# Mutations in a nanobody designed against Klebsiella ribokinase

The target was ribokinase from Klebsiella.

Target sequence: MRVYVTGNITVDETWSIPDIPKKGASIHGVKVSQDIGGKGANQAIILSRCGIETRLIAATGNDSNGAWIRQQIKNEPLTLLPDGHFNQHSDTSIILNSADGDNAIITNYGGGRYIQPG

Starting nanobody, numbered sequentially like the target: DVQLVESGGGLVHPGGSLRLSCAASGRTSSLDLMGWFRQAPGKDREFVAAIMLDDDSTYYADSVQGRFTISRDNDKNSVYLQMNSLKPEDTAVYYCAAVSLSYPRYRADFNFYWGRGTQVTVSS

Predicted complex (target, then binder):
Amino acid sequence: MRVYVTGNITVDETWSIPDIPKKGASIHGVKVSQDIGGKGANQAIILSRCGIETRLIAATGNDSNGAWIRQQIKNEPLTLLPDGHFNQHSDTSIILNSADGDNAIITNYGGGRYIQPG
Amino acid sequence: DVQLVESGGGLVHPGGSLRLSCAASGRTSSLDLMGWFRQAPGKDREFVAAIMLDDDSTYYADSVQGRFTISRDNDKNSVYLQMNSLKPEDTAVYYCAAVSLSYPRYRADFNFYWGRGTQVTVSS
């Protein structure tokens, strides 16, 4: 069985911070992880690790984040389509986790936000 | 912190039917996929069927396509595997599996949660 998954693929940076900062504040935080994100990418990775022949239809940018994404995907038993990149930056998210369990997310949508079936 | 309990295994004749159940408990609201794998004696564990919990998309191994149906009960965090037209080669321990990607937010190194398995034997 061959499966096509259409969706987004992002670079997710997770940061630990003491509190969500107030307007104008300068705070100290620690980057705790960088991971592939996006529902399409995560579904495709899950399915490929189940042993299903999986093709992910998602765009990546022409930036260092795009190169990092394409390199990480090479380690998965799936195929990323299209072969190549868009002439825009990649989708990214910065996830701020506070010590009391709250979070905030900053998302920067690039050229991969919209993919036509096809 | 997710526990999976399978039930419904047993002995049937070729051509028979069985329905497996898997009940999930614990941190189930964050689950992304539930499914079934099987392991026959002397073989590697292999994929059988899965359901994506956000949109109910279903996926089957070629060896079971058209004979097995995966479904779920939204209210009970349970998935089911209806197995029809059973063959001797379907004899295996069937394992429920689940995946959550929501915590910790971790790249593609997520772990499957596994049940303890239920035996299915198809024999004359």

All structures and binding outcomes here were predicted by computation, and none was measured.

## Methionine at 59 and 112

With methionine in place of the binder's Tyr59 and Phe112, predicted binding was impaired relative to the starting design, the initial baseline. Tyr59, in CDR2, had packed against target Val3, Leu47 and Ile52, whereas methionine reached only Leu47. Met112, in CDR3, still touched target Cys50, but the pose shifted. Flexible chains probably covered this nonpolar surface less well than rings.

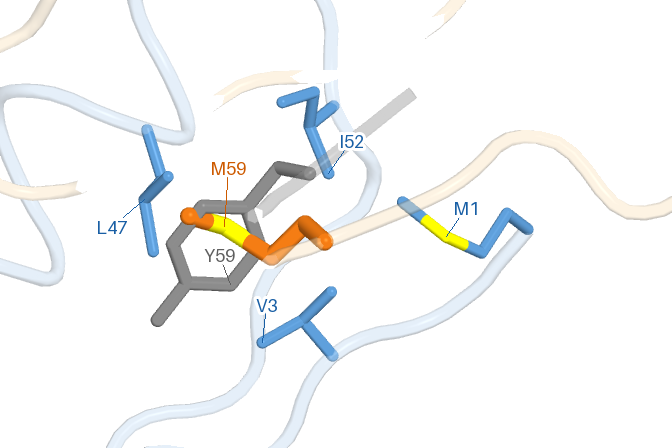
Methionine in place of Tyr59 near target Met1, Val3, Leu47 and Ile52, with the old side chain gray, the new one orange and target residues blue. In every panel, a dashed line is a polar contact in that particular model; the discussion ignores those that don't recur across predictions.

## Glycine at 59, leucine at 106

Glycine in place of Tyr59, with leucine in place of Tyr106, gave a far worse predicted binder, with no reliable docking position. Tyr106 had only grazed target Asp35, so removing the well-packed ring at 59 seemed the likelier cause.

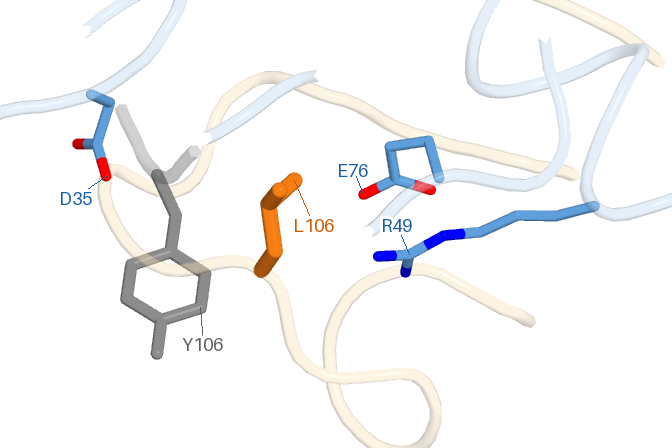
Leucine in place of Tyr106, overlaid on the baseline pose near target Asp35, Arg49 and Glu76.

## Serine at 52, tyrosine at 112

Serine in place of Met52 and tyrosine in place of Phe112 made the binder far less potent in the prediction. No dependable pose emerged. Met52 had lain against target Gln43, Ile46 and Leu47, a helical surface that small, polar serine would struggle to cover. The added hydroxyl at 112 might also have suited target Cys50 poorly.

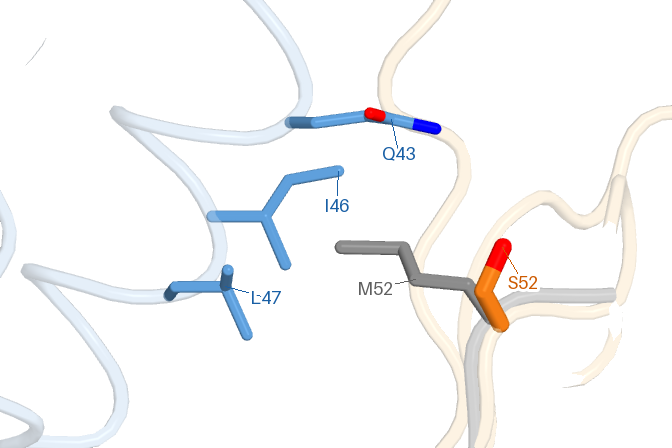
Serine in place of Met52, overlaid on the baseline pose near target Gln43, Ile46 and Leu47.

## Proline at 101, isoleucine at 110

Under proline in place of Leu101 and isoleucine in place of Phe110, modelled binding was impaired. Leu101 had packed on target Asn42 and Ile46, but proline held no lasting contact. Of Phe110's target partners, Ile45, Ile46 and Arg49, isoleucine kept only Arg49. The pose shifted, and new polar contacts apparently failed to repay the lost packing.

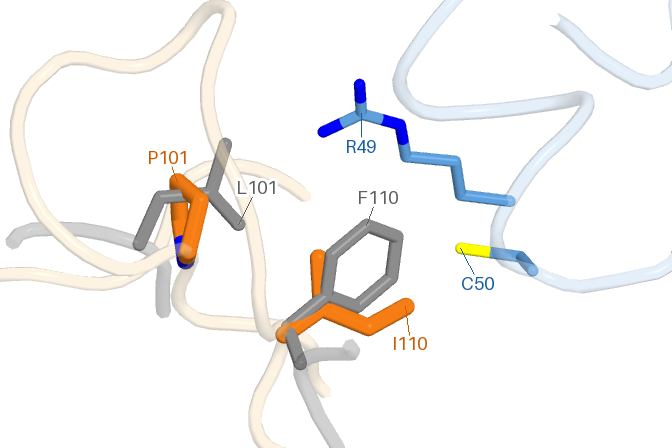
Proline in place of Leu101 and isoleucine in place of Phe110 near target Arg49 and Cys50, with the old binder overlaid on the new pose.

## Lysine at 59, isoleucine at 110

Lysine in place of Tyr59, with isoleucine in place of Phe110, yielded a far worse predicted binder that could not be placed with confidence. Both rings were gone, and a charge probably sat badly on the nonpolar target patch of Val3, Leu47 and Ile52.

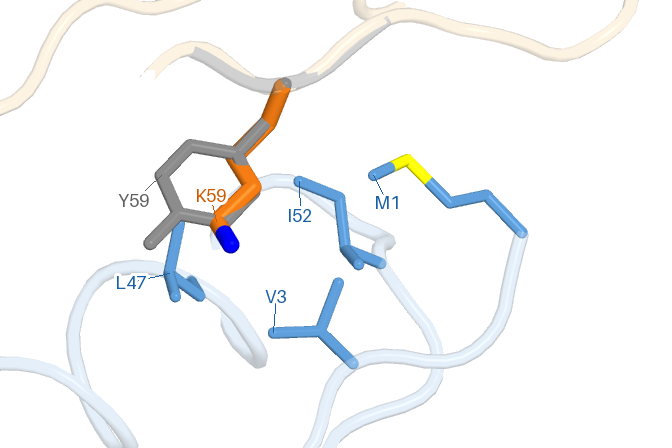
Lysine in place of Tyr59, overlaid on the baseline pose near target Met1, Val3, Leu47 and Ile52.

## Serine at 59, methionine at 101

Serine in place of Tyr59 and methionine in place of Leu101 left the binder far less potent by prediction, again without a trustworthy pose. Serine offered a hydroxyl but no ring, suggesting that tyrosine's broad face mattered, although the mutation at 101 could have contributed.

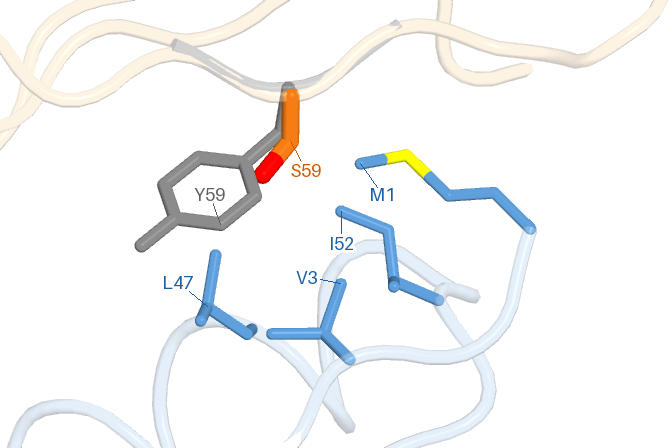
Serine in place of Tyr59, overlaid on the baseline pose near target Met1, Val3, Leu47 and Ile52.

## Glycine at 106, arginine at 108

With glycine in place of Tyr106 and arginine in place of Ala108, predicted binding improved, and this variant became the baseline. Both CDR3 positions had been nearly idle. Now the Gly106 backbone hydrogen-bonded to target Ser33, while Arg108 bonded through its backbone to target Asp35 and through its side chain to the backbone of target Ile36. Glycine's flexibility may have let the loop settle against this strand, but neither mutation was tested alone.

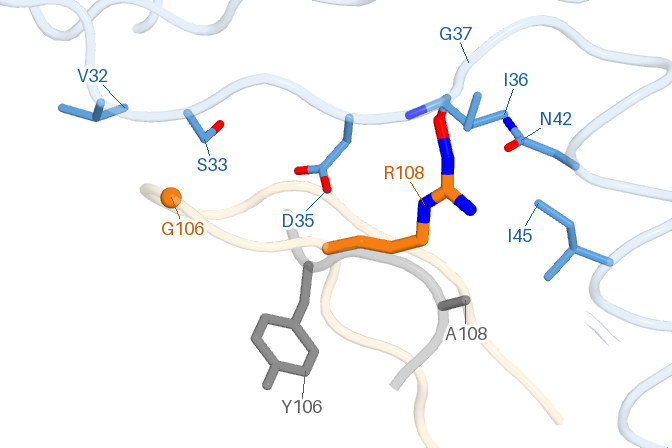
Glycine in place of Tyr106 and arginine in place of Ala108 near target Ser33, Asp35 and Ile36, with the old binder overlaid on the new pose.

## Asparagine at 32, arginine at 103

Asparagine in place of Asp32, with arginine in place of Tyr103, gave a better predicted binder, and both were carried forward. Position 32, in CDR1, stayed against target Ile46 but shed its charge. Tyr103 had packed on target Asp35 and hydrogen-bonded to target Ile36 and Asn42, whereas arginine formed salt bridges with target Asp12 and Asp35. Charge pairing and a neutral neighbor for the target's isoleucine were both plausible gains.

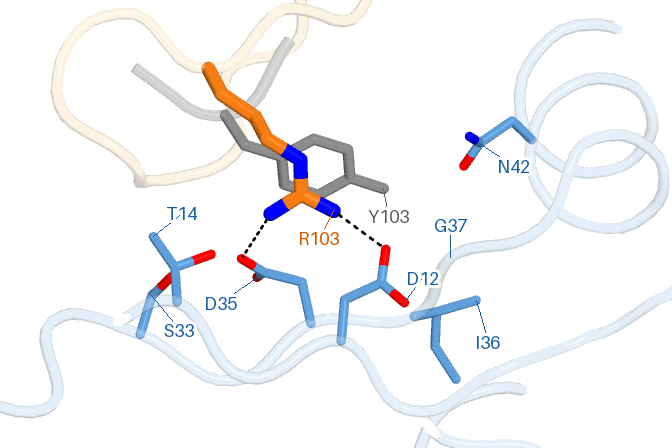
Arginine in place of Tyr103 near target Asp12, Asp35, Ile36 and Asn42.

## Methionine at 59, isoleucine at 99

Methionine in place of Tyr59 and isoleucine in place of Val99 rendered the binder far less potent in the model. Met59 kept target Val3 and Leu47, and Ile99 added target Cys50 to valine's contact with Ile46. Binder Leu101 left target Ile46 and polar contacts rearranged, but these changes hardly explained so large a drop.

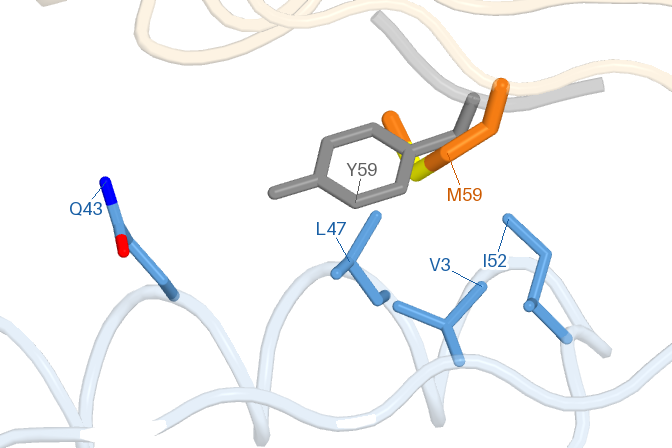
Methionine in place of Tyr59 near target Val3, Gln43, Leu47 and Ile52.

## Lysine at 32, threonine at 107

Under lysine in place of Asn32 and threonine in place of Arg107, predicted binding was roughly preserved, and the baseline stood. Lysine packed on target Ile46 as asparagine had. Threonine, like arginine, only brushed target Ser33 and Asp35, so both positions appeared fairly tolerant.

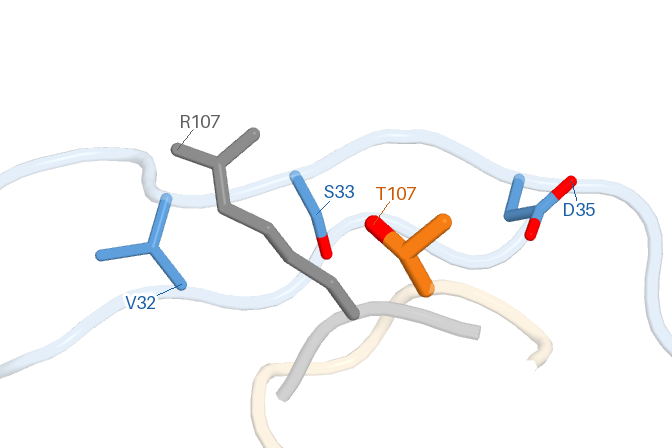
Threonine in place of Arg107 near target Val32, Ser33 and Asp35.

## Serine at 52, glutamate at 55

Serine in place of Met52, with glutamate in place of Asp55, produced a far worse predicted binder. Serine lost target Ile46 and Leu47 and scarcely reached Gln43. Glutamate kept the negative charge but lost aspartate's salt bridge to target Lys39 and hydrogen bond to Gln43, suggesting that length mattered too.

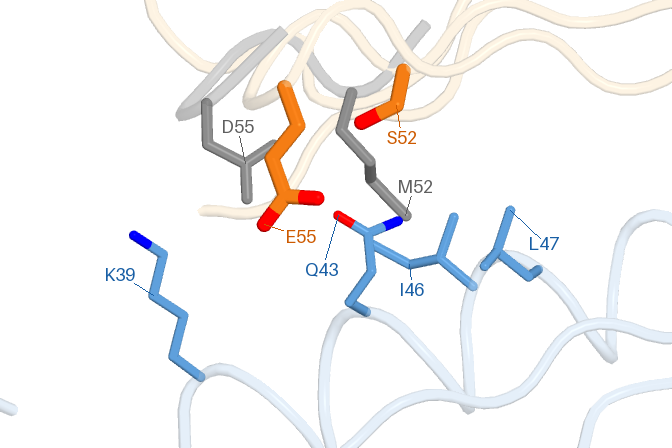
Serine in place of Met52 and glutamate in place of Asp55 near target Lys39, Gln43, Ile46 and Leu47.

## Leucine at 106, proline at 112

Leucine in place of Gly106 and proline in place of Phe112 sharply lowered predicted potency. The bond from 106 to target Ser33 vanished, as did packing from 112 onto target Cys50. The pose moved, binder Arg103 lost its salt bridge to target Asp12, and binder Arg108 lost its bond to target Ile36. Either mutation could have reshaped CDR3.

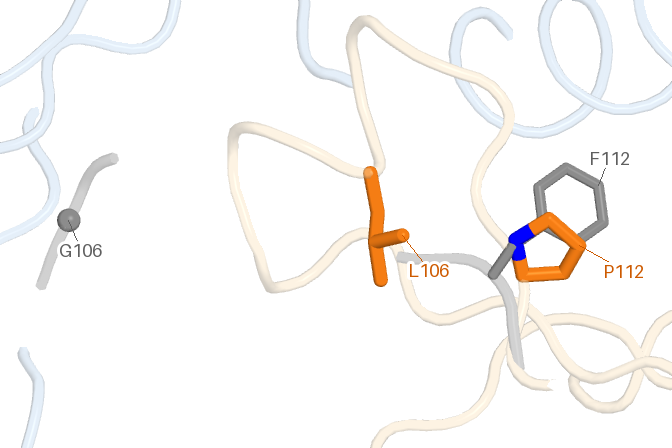
Leucine in place of Gly106 and proline in place of Phe112, with the old binder overlaid on the new pose and no target residue close enough to draw.

## Arginine at 54, valine at 112

With arginine in place of Asp54 and valine in place of Phe112, computed binding was impaired. Aspartate had hydrogen-bonded to target Gln43, whereas arginine lay against target Lys39, where like charges probably repelled. Valine no longer reached target Cys50.

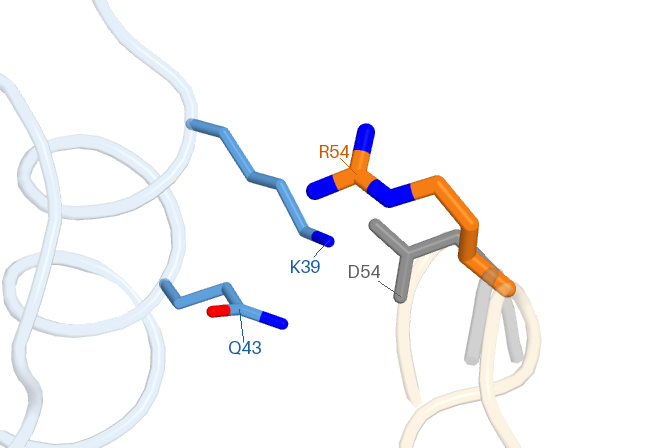
Arginine in place of Asp54 near target Lys39 and Gln43.

## Glycine at 56, arginine at 111

Glycine in place of Asp56, with arginine in place of Asn111, gave a better predicted binder and a new baseline. Neither position touched the target consistently, before or after, so contacts did not explain the gain. Loop shape or overall charge may have played a part.

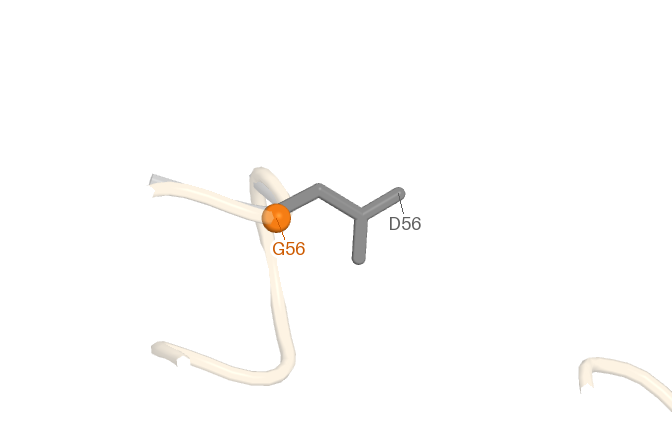
Glycine in place of Asp56, with no target residue close enough to draw.

## Methionine at 59, asparagine at 103

Methionine in place of Tyr59 and asparagine in place of Arg103 made the binder far less potent by prediction. Met59 kept target Met1 and Leu47 but lost Val3. Short, neutral asparagine gave up arginine's salt bridge to target Asp12 and hydrogen bond to the Ile36 backbone, and merely skimmed Asp35.

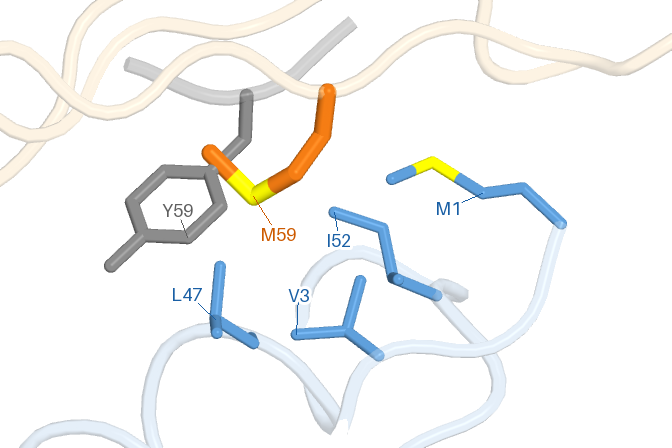
Methionine in place of Tyr59 near target Met1, Val3, Leu47 and Ile52.

## Phenylalanine at 52, methionine at 112

Under phenylalanine in place of Met52 and methionine in place of Phe112, predicted binding was impaired. Phe52 added target Ile46 to methionine's contacts with Gln43 and Leu47, while Met112 kept target Cys50 but lost Arg49. Binder Asp54, Leu101 and Phe110 also lost contacts along that helix, perhaps because the ring at 52 crowded the interface.

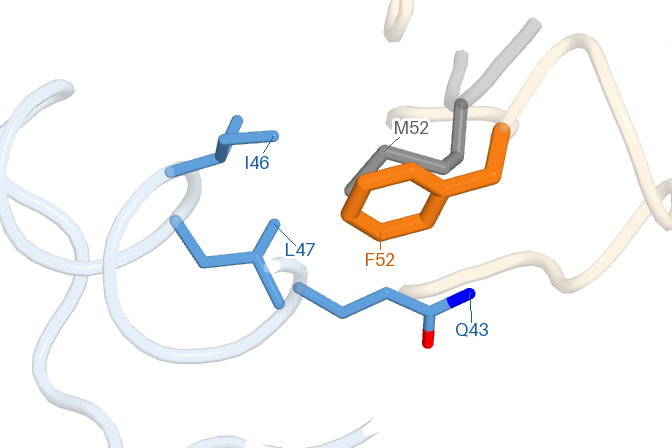
Phenylalanine in place of Met52 near target Gln43, Ile46 and Leu47.

## Tyrosine at 107, leucine at 112

Tyrosine in place of Arg107, with leucine in place of Phe112, gave a worse predicted binder. Tyrosine retained arginine's hydrogen bond to the backbone of target Val32. Leucine lost both target Arg49 and Cys50, making position 112 the likelier cause.

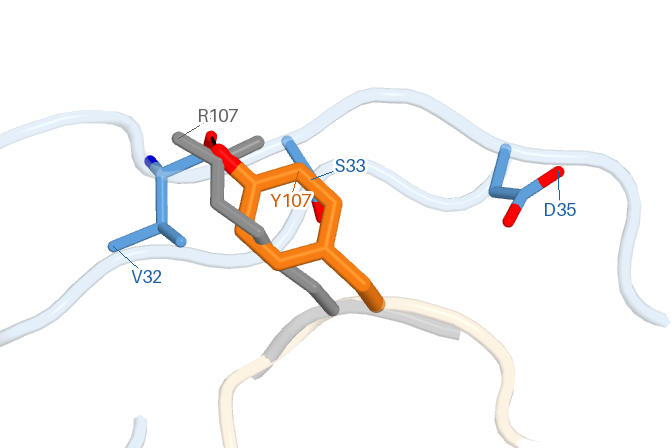
Tyrosine in place of Arg107 near target Val32, Ser33 and Asp35.

## Serine at 33, threonine at 59

Serine in place of Leu33 and threonine in place of Tyr59 greatly reduced predicted potency and left the pose uncertain. Leu33 had covered target Ile46, and Tyr59 had covered target Met1, Val3 and Leu47. Small polar side chains probably left these nonpolar surfaces exposed.

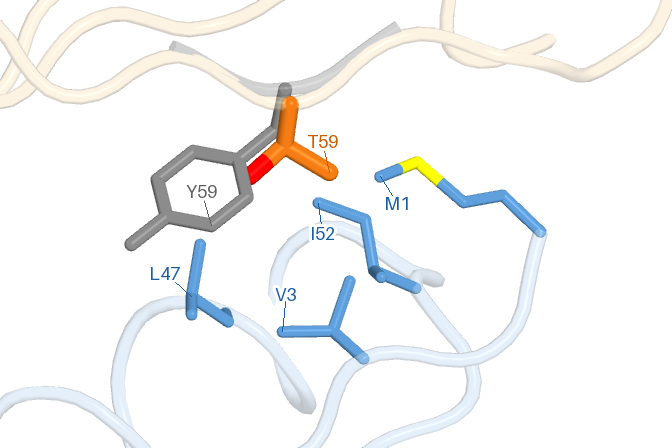
Threonine in place of Tyr59, overlaid on the baseline pose near target Met1, Val3, Leu47 and Ile52.

## The resulting design and the target's preferences

The best design carried asparagine in place of Asp32, glycine in place of Asp56 and Tyr106, and arginine in place of Tyr103, Ala108 and Asn111. It was predicted to bind far better than the start, with a confidently modelled interface.

Final sequence: DVQLVESGGGLVHPGGSLRLSCAASGRTSSLNLMGWFRQAPGKDREFVAAIMLDDGSTYYADSVQGRFTISRDNDKNSVYLQMNSLKPEDTAVYYCAAVSLSRPRGRRDFRFYWGRGTQVTVSS

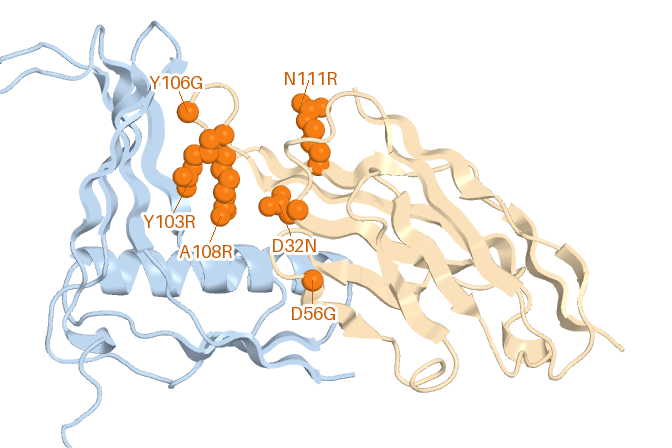
The whole final complex, with the target pale blue, the binder pale orange and side chains differing from the start as orange spheres.

Mutations always came in pairs, so preferences at single positions remained inferences. The predictions favored nonpolar cover for target Ile46, Leu47, Cys50 and the adjoining Met1 and Val3, supplied chiefly by binder Leu33, Met52, Tyr59, Val99, Leu101, Phe110 and Phe112. Every variant replacing Tyr59, Phe112, Met52 or Phe110 fared worse.

Around that core, the predictions favored binder Arg103 facing target Asp12, flexible Gly106 beside target Ser33, and Arg108 reaching target Asp35, Ile36 and Glu76. Short acidic side chains at binder 54 and 55 suited target Lys39 and Gln43, while binder 32 and 107 allowed more latitude. The predictions argued against small or charged residues in the nonpolar core, positive charge beside target Lys39, and proline at binder 101 or 112.